Student: The target is the putative addiction module antidote protein from Hyphomicrobiales.
Target sequence: MALKTTPFDATEYFDDAESQAELLADAFETGDATYIAHALGVIARARGMTAVAKNAGVTREALYKALSEKGDPRLSTLLGVTKALGLQLEVKPIGPGSLGA
Starting binder, the first parent sequence: SSSEYEYRAIATNEPIPKELVEIRKEEGPIAALSAIINIAKQSDLPKEVARELLKRVREIARSQ

Here is the predicted structure of the unmutated complex.
Amino acid sequence: MALKTTPFDATEYFDDAESQAELLADAFETGDATYIAHALGVIARARGMTAVAKNAGVTREALYKALSEKGDPRLSTLLGVTKALGLQLEVKPIGPGSLGA
Amino acid sequence: SSSEYEYRAIATNEPIPKELVEIRKEEGPIAALSAIINIAKQSDLPKEVARELLKRVREIARSQ
């Protein structure tokens, strides 16, 4: 079936903290920078772009641009946004988790 | 009533349409999200059901 490629706002479907964390976790697991920026954009819009930008220390326009479909946010922007969302990034080793050396 | 039937089907772990899994694998996760949201709006699905559908498509595509 034909898939519309026009912009679509998923914010109403991810309007609680648990669903937002799940979306972002899925994005990070893919390693797809475009999907990560998109997921952050959905969450930031759901929480309020102006408030998120203020807490992240950037302008609303800068936040929108960084989290757009073609955005490639700086590491500092990513960290500022996740902190503003009350999220903490966690790193897990791939595989068994023992010292492989 | 047909919406209720569809809601129950998703809640009971019915098979996910292959087209959705293929979209995620071929076009990427943003396209799959868009397709699922469109289905949810067209079928008047509860938001929780739409999120479960997304989760299921993600899991199936990952297990490939």

Tutor: Both the structures and the outcomes here are computed, not measured: when I say binding changes, I mean that a structure prediction model rates that variant's interface differently.

Student: The first step makes two swaps in the binder's helix 3, P29L and I37W. Do they help or hurt binding to the target?

Tutor: They hurt, by the prediction. In the parent sequence, Pro29 rests on the target's Tyr35, and Ile37 sits against its Phe8 and Tyr13. With both swaps the model no longer settles on a docked arrangement, so there are no new contacts to read. Trp is much larger than Ile and may not fit there, but the pair can't be separated.

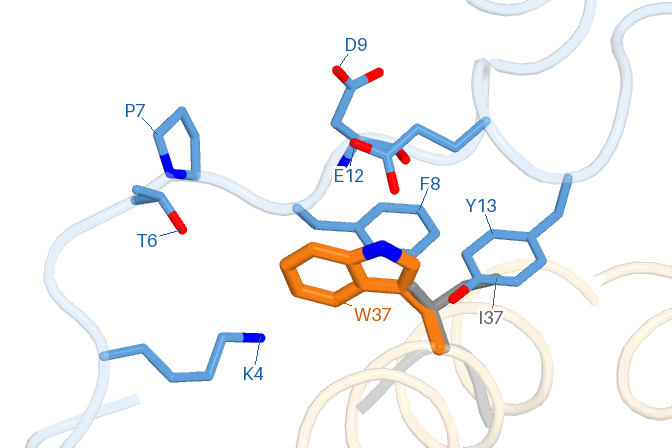
I37W near the target's Phe8, Glu12 and Tyr13, with the old side chain in gray, the new one in orange and the target's residues in blue. Each close-up shows one of several predicted models, with close polar atoms joined by dashes; the text counts only contacts that most of the models share.

Student: The next step starts from the same parent. True or false: with I23E in helix 2 and K47A in helix 4, the binder no longer binds as well?

Tutor: True; weaker binding is predicted. Ile23 touches the target's Leu3, while Lys47 lies along Tyr13 and forms a salt bridge with Asp15. The variant's pose is too uncertain to show what replaces them. Glu puts a charge where a greasy side chain met Leu3, and Ala can't pair with Asp15; either could plausibly matter.

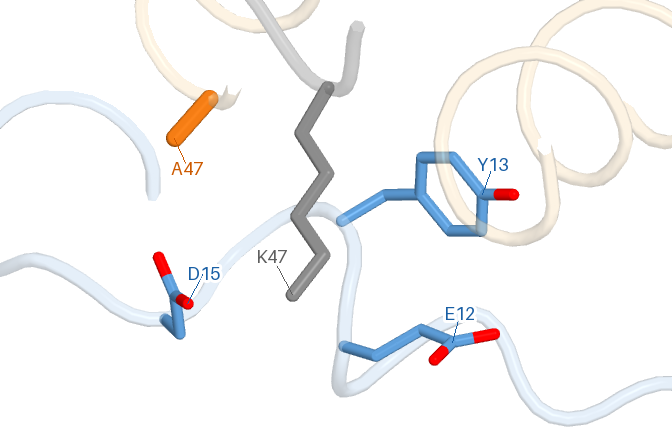
K47A, laid onto the earlier design's pose, near the target's Glu12, Tyr13 and Asp15.

Student: The parent sequence is still the starting one, then. How would P29L and A31L, both in helix 3, change the interaction?

Tutor: They would weaken it, according to the model. Pro29 again gives up its known contact with the target's Tyr35. Ala31 has no steady contact to lose. No reliable pose emerges, so the contacts don't say which swap is to blame.

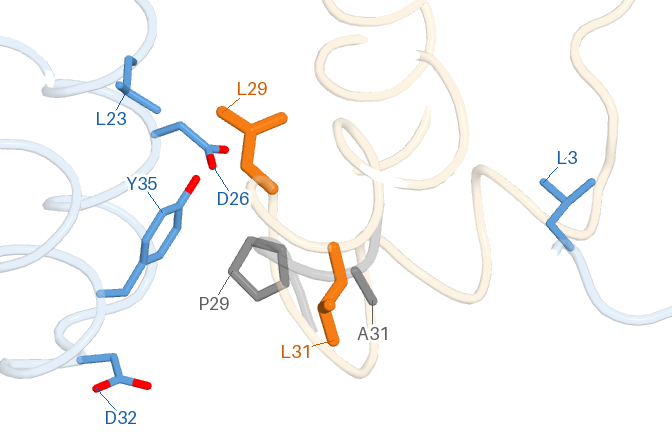
P29L and A31L near the target's Leu3, Leu23, Asp26, Asp32 and Tyr35.

Student: From that same parent, how is binding affected by N38D in helix 3 together with K47L in helix 4?

Tutor: Negatively, the prediction says. Asn38 only grazes the target's Phe8, but Lys47 has the Tyr13 contact and the salt bridge with Asp15. Leu is greasy enough to lie against Tyr13, yet it has no charge for Asp15, which may be part of the cost. The docking is unresolved, and N38D could contribute too.

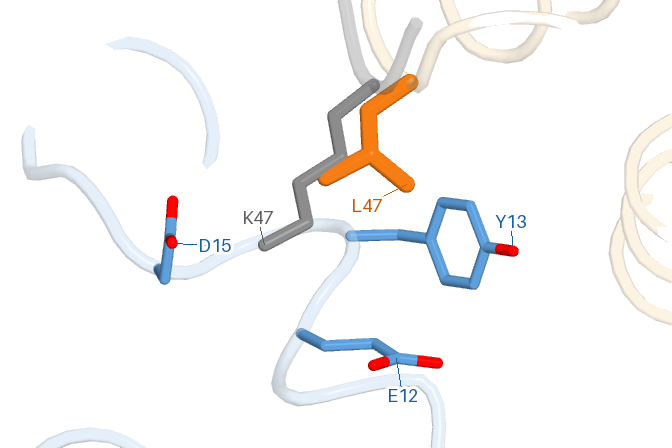
K47L near the target's Glu12, Tyr13 and Asp15.

Student: Next come K41E in helix 3 and R62F in helix 4, again on the starting design. Is predicted binding preserved, improved or reduced?

Tutor: Reduced. Lys41 lies against the target's Tyr13, and Arg62 both touches Glu29 and forms a salt bridge with it. Together the swaps remove two positive charges and add a negative one. Against a target surface rich in Asp and Glu, that probably works against binding, although no dependable pose confirms it.

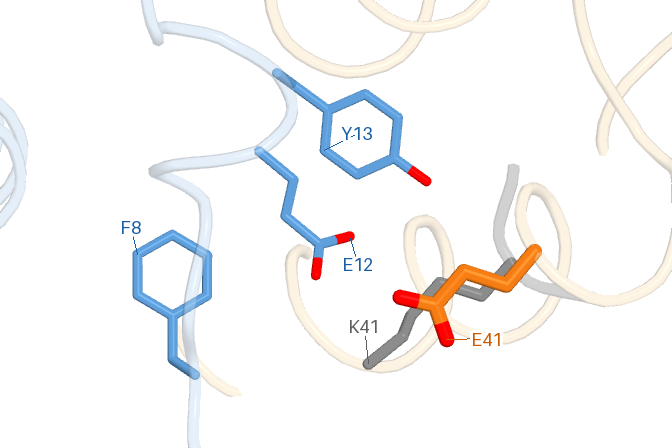
K41E near the target's Phe8, Glu12 and Tyr13.

Student: Now a single swap on the unchanged parent: A40P, in helix 3. Help or hurt?

Tutor: It's predicted to hurt, and here the blame falls on one residue. Ala40 is a small side chain resting on the target's Tyr13. Pro tends to disrupt a helix when placed inside one, so the likely damage is to helix 3 itself, which carries many of the contacts. The model can't place the variant with confidence.

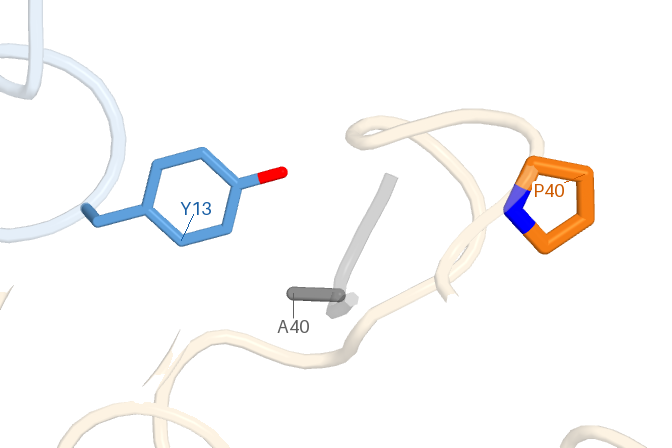
A40P, laid onto the earlier design's pose, near the target's Tyr13.

Student: Still on the starting design, true or false: with I30T in helix 3 and L54R in helix 4, the binder binds less well?

Tutor: True, as modelled. Ile30 nestles among the target's Thr34, Tyr35 and His38, and Leu54 makes a marginal contact with Phe14. Both swaps replace a greasy side chain with a polar one, which may suit these neighbors less. Without a trustworthy pose, their effects stay tangled.

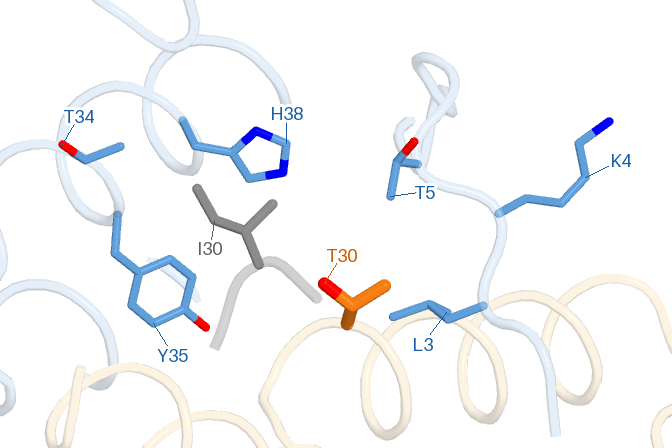
I30T, laid onto the earlier design's pose, near the target's Thr34, Tyr35 and His38.

Student: What about S43H, near the end of helix 3, made alone on that parent? How would it change the interaction?

Tutor: It would strengthen it, and by a large margin, in the prediction. Yet neither Ser43 nor His43 steadily touches the target. The new contacts are elsewhere: the binder's Pro29 reaches Asp32, and Leu33 and Leu54 both reach Leu23. The effect seems indirect, and the contacts don't explain how it arises. S43H joins the parent sequence.

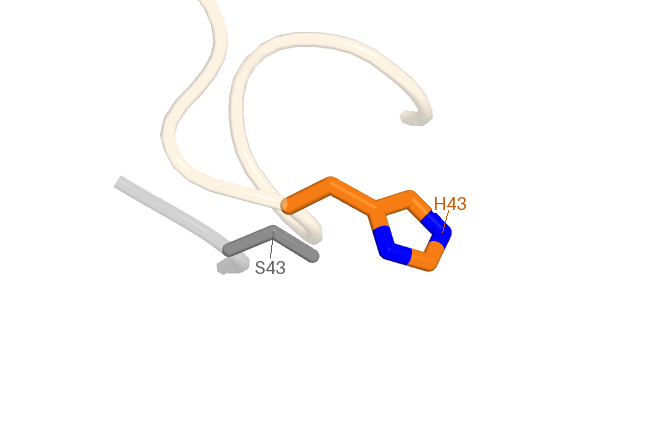
S43H, with no target residue close enough to be drawn.

Student: So His43 is now in the parent. How is binding affected by I30Y and L33M, both in helix 3?

Tutor: Negatively, the model suggests. Tyr30 keeps Tyr35 and His38, loses Thr34, and gains Phe8 and a hydrogen bond to the target's Glu69. Met33 keeps Phe8, Phe14 and Leu23 and adds Tyr35. But Leu54 loses Leu23 and Asp26, and Pro29 loses Asp32. Perhaps the larger Tyr shifts its surroundings; in any case, extra contacts at the swapped positions don't guarantee a better interface.

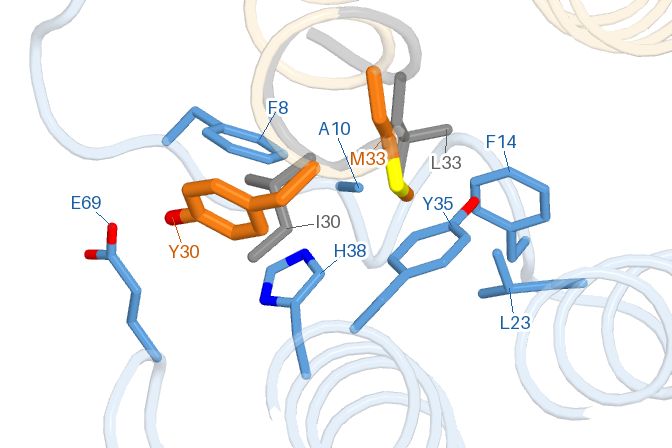
I30Y and L33M near the target's Phe8, Phe14, Leu23, Tyr35, His38 and Glu69.

Student: With the His43 design still the parent, S34P comes alone, also in helix 3. Is binding preserved, improved or reduced?

Tutor: Reduced, with a large predicted drop. Ser34 hydrogen-bonds to the backbone of the target's Thr6 and touches Phe8. Pro's side chain can't make that hydrogen bond, and it's a poor fit inside a helix. Either fault could explain why the docked pose is lost.

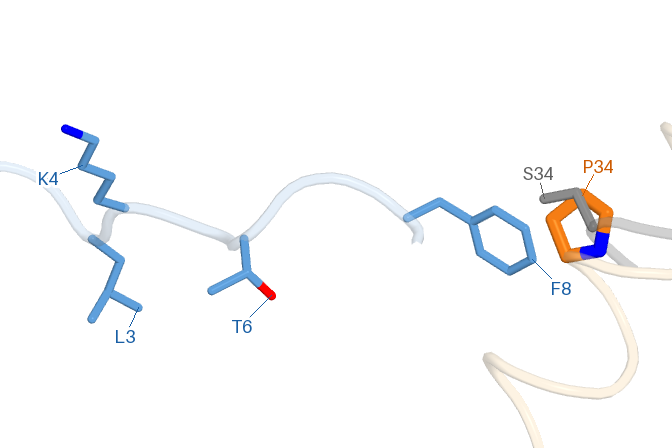
S34P near the target's Leu3, Lys4, Thr6 and Phe8.

Student: On the same parent, do L33V and K41N in helix 3 help or hurt?

Tutor: They hurt badly, by the prediction. Val33 keeps the target's Phe8 and gains Tyr35, but loses Phe14 and Leu23. Asn41 trades its packing on Tyr13 for a hydrogen bond to it. Leu54 also loses Leu23 and Asp26. Val is shorter than Leu, so a less well filled greasy patch is a reasonable guess, though K41N may share the blame.

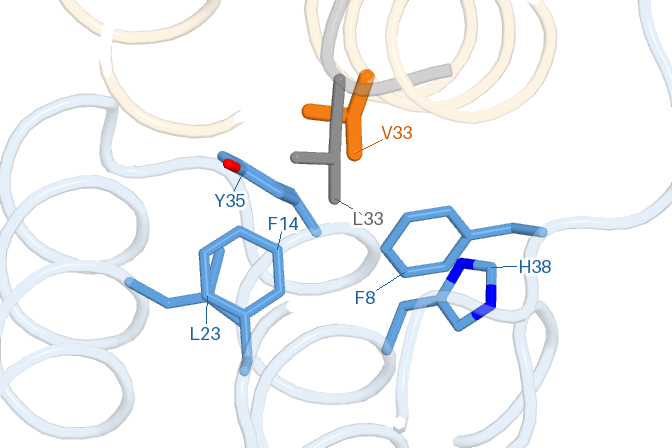
L33V near the target's Phe8, Phe14, Leu23, Tyr35 and His38.

Student: Then R24Y, a lone swap in helix 2 on that parent. True or false: it binds less well?

Tutor: True, and the predicted loss is large. Arg24 forms a salt bridge with the target's Asp26. Tyr carries no positive charge to replace it, which is the likeliest reason. The variant has no clear pose.

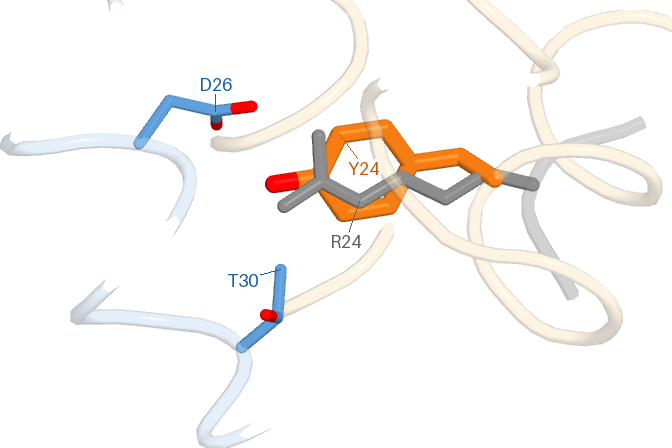
R24Y, laid onto the earlier design's pose, near the target's Asp26 and Thr30.

Student: The parent hasn't changed. How would E27G in helix 2 and I30A in helix 3 alter the interaction?

Tutor: They would weaken it, in the model's view. Glu27 has no steady contact before or after. Ala30 still meets the target's Tyr35 and His38 but loses Thr34, as a smaller side chain might. Arg24 also loses its salt bridge with Asp26, and Leu33 and Leu54 lose Leu23 and Phe14 respectively. Gly can loosen a helix, so either swap may contribute.

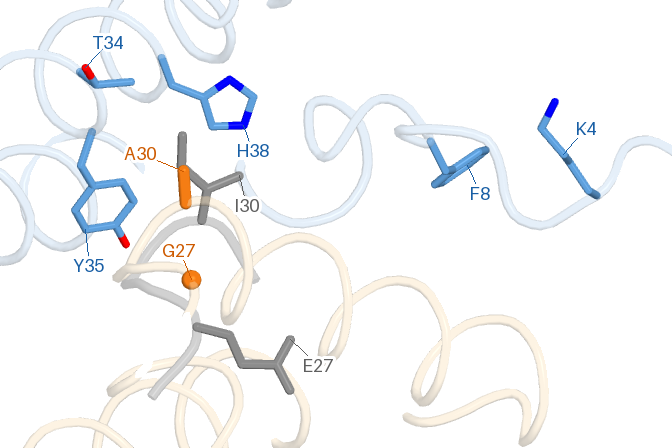
E27G and I30A near the target's Phe8, Thr34, Tyr35 and His38.

Student: How is binding affected by E27H in helix 2 with A40F in helix 3, on the same parent?

Tutor: Negatively, and strongly so in the prediction. Glu27 isn't a steady contact, whereas Ala40 rests on the target's Tyr13. Phe is far bulkier than Ala and may crowd that spot, but no firm pose shows it, and E27H isn't ruled out.

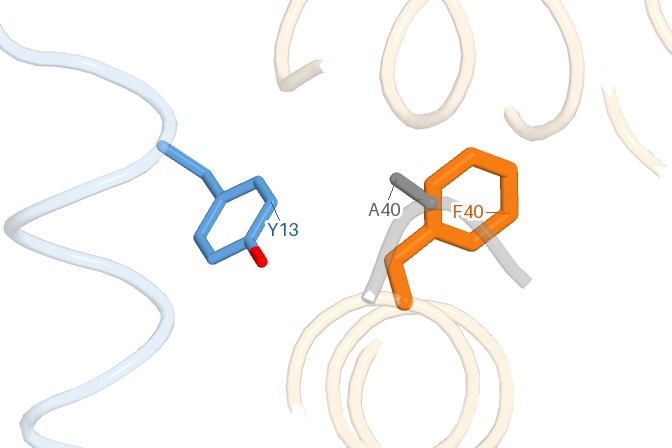
A40F near the target's Tyr13.

Student: Next are S34N and I37V, both in helix 3, still on the His43 parent. Is binding preserved, improved or reduced?

Tutor: Improved, the model predicts. Asn34 hydrogen-bonds to the backbone of the target's Thr5, where Ser34 used Thr6, and it touches Thr5, Thr6 and Pro7. Val37 keeps Phe8, Ala10 and Tyr13. Nearby, Asn38 gains Lys4 and a hydrogen bond to Thr6's backbone, while Lys41 loses Tyr13 and Arg51 loses a salt bridge with Asp16. The longer polar Asn probably suits this loop, though the swaps aren't tested apart. Both enter the parent sequence.

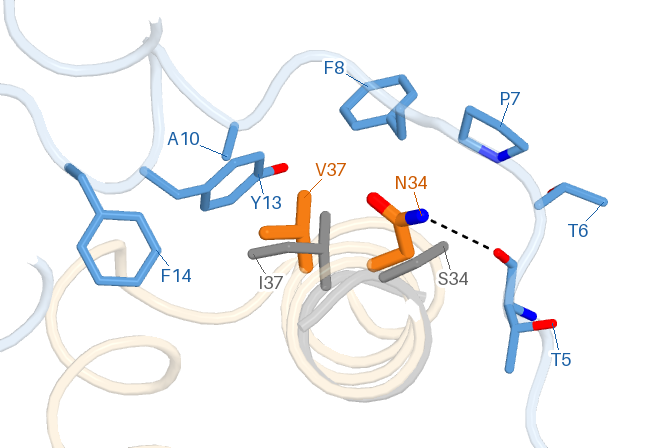
S34N and I37V near the target's Thr5, Thr6, Pro7, Phe8, Ala10 and Tyr13.

Student: On that updated parent, do E19K in helix 2 and R51K in helix 4 help or hurt?

Tutor: They help, as predicted. Lys19 touches the target's Met1 where Glu19 touched Leu3. Lys51 keeps everything Arg51 had: Glu18, Ser19 and Glu22, including the salt bridge with Glu18. Swapping a negative charge for a positive one at position 19 may suit a target this acidic, but the contacts don't settle which swap matters. Both are carried forward.

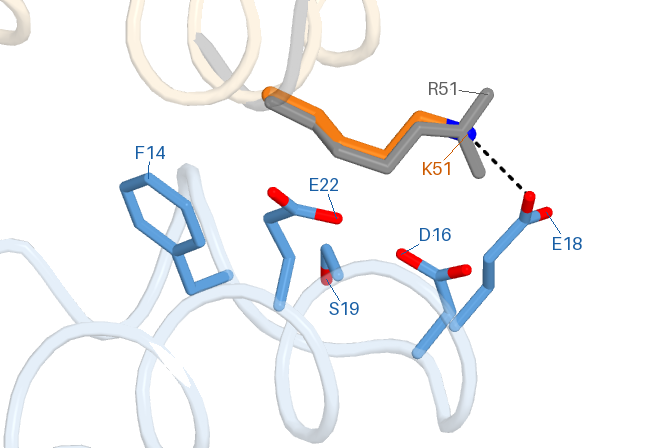
R51K near the target's Phe14, Asp16, Glu18, Ser19 and Glu22.

Student: With those in the parent, true or false: R24Y in helix 2 plus I30V in helix 3 makes binding weaker?

Tutor: True, and much weaker by the prediction. Arg24's salt bridge with the target's Asp26 is again at stake, and R24Y alone already did serious harm. Ile30 touches Thr34, Tyr35, His38 and Glu69, but with no usable pose, I30V's share is unknown.

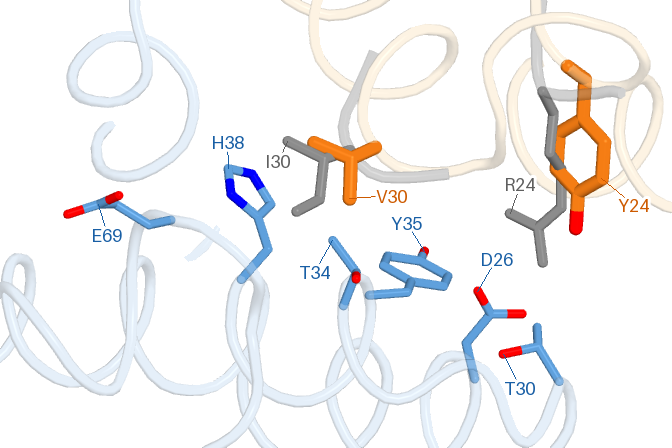
R24Y and I30V near the target's Asp26, Thr34, Tyr35, His38 and Glu69.

Student: So which design ends up best?

Tutor: The parent of that step, carrying E19K, S34N, I37V, S43H and R51K. It's predicted to bind far better than the starting design, with a confident modelled interface.
Best design: SSSEYEYRAIATNEPIPKKLVEIRKEEGPIAALNAIVNIAKQHDLPKEVAKELLKRVREIARSQ

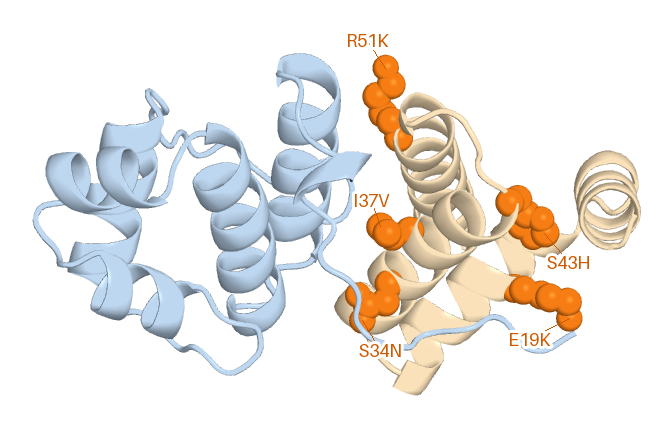
The whole final complex, with the target in pale blue, the binder in pale orange and the side chains that differ from the start as orange spheres.

Student: What does this target want from a binder, then?

Tutor: The predictions favor three things. First, positive charge facing the acidic helices: Arg24 for Asp26, Lys47 for Asp15, Lys51 for Glu18, and Arg58 and Arg62 for Glu22, Asp26 and Glu29. Losing Arg24 is clearly costly; the evidence at 47 and 62 comes only from paired swaps.

Second, greasy side chains of the right size on helix 3, with Leu54 beside them. Ile30 meets Tyr35 and His38, and Leu33 meets Phe14 and Leu23. Every replacement tried at 30 or 33 ranks worse, though always with a partner. Position 37 accepts Val against Phe8 and Tyr13, while Trp appears in a losing pair.

Third, a polar side chain at 34 that can reach the loop backbone around Thr5 and Thr6, as Asn does.

Avoid Pro at 34 or 40, and be wary of bulk at 40, where Ala rests on Tyr13. And keep His43, remembering that its large predicted benefit has no explanation in the contacts.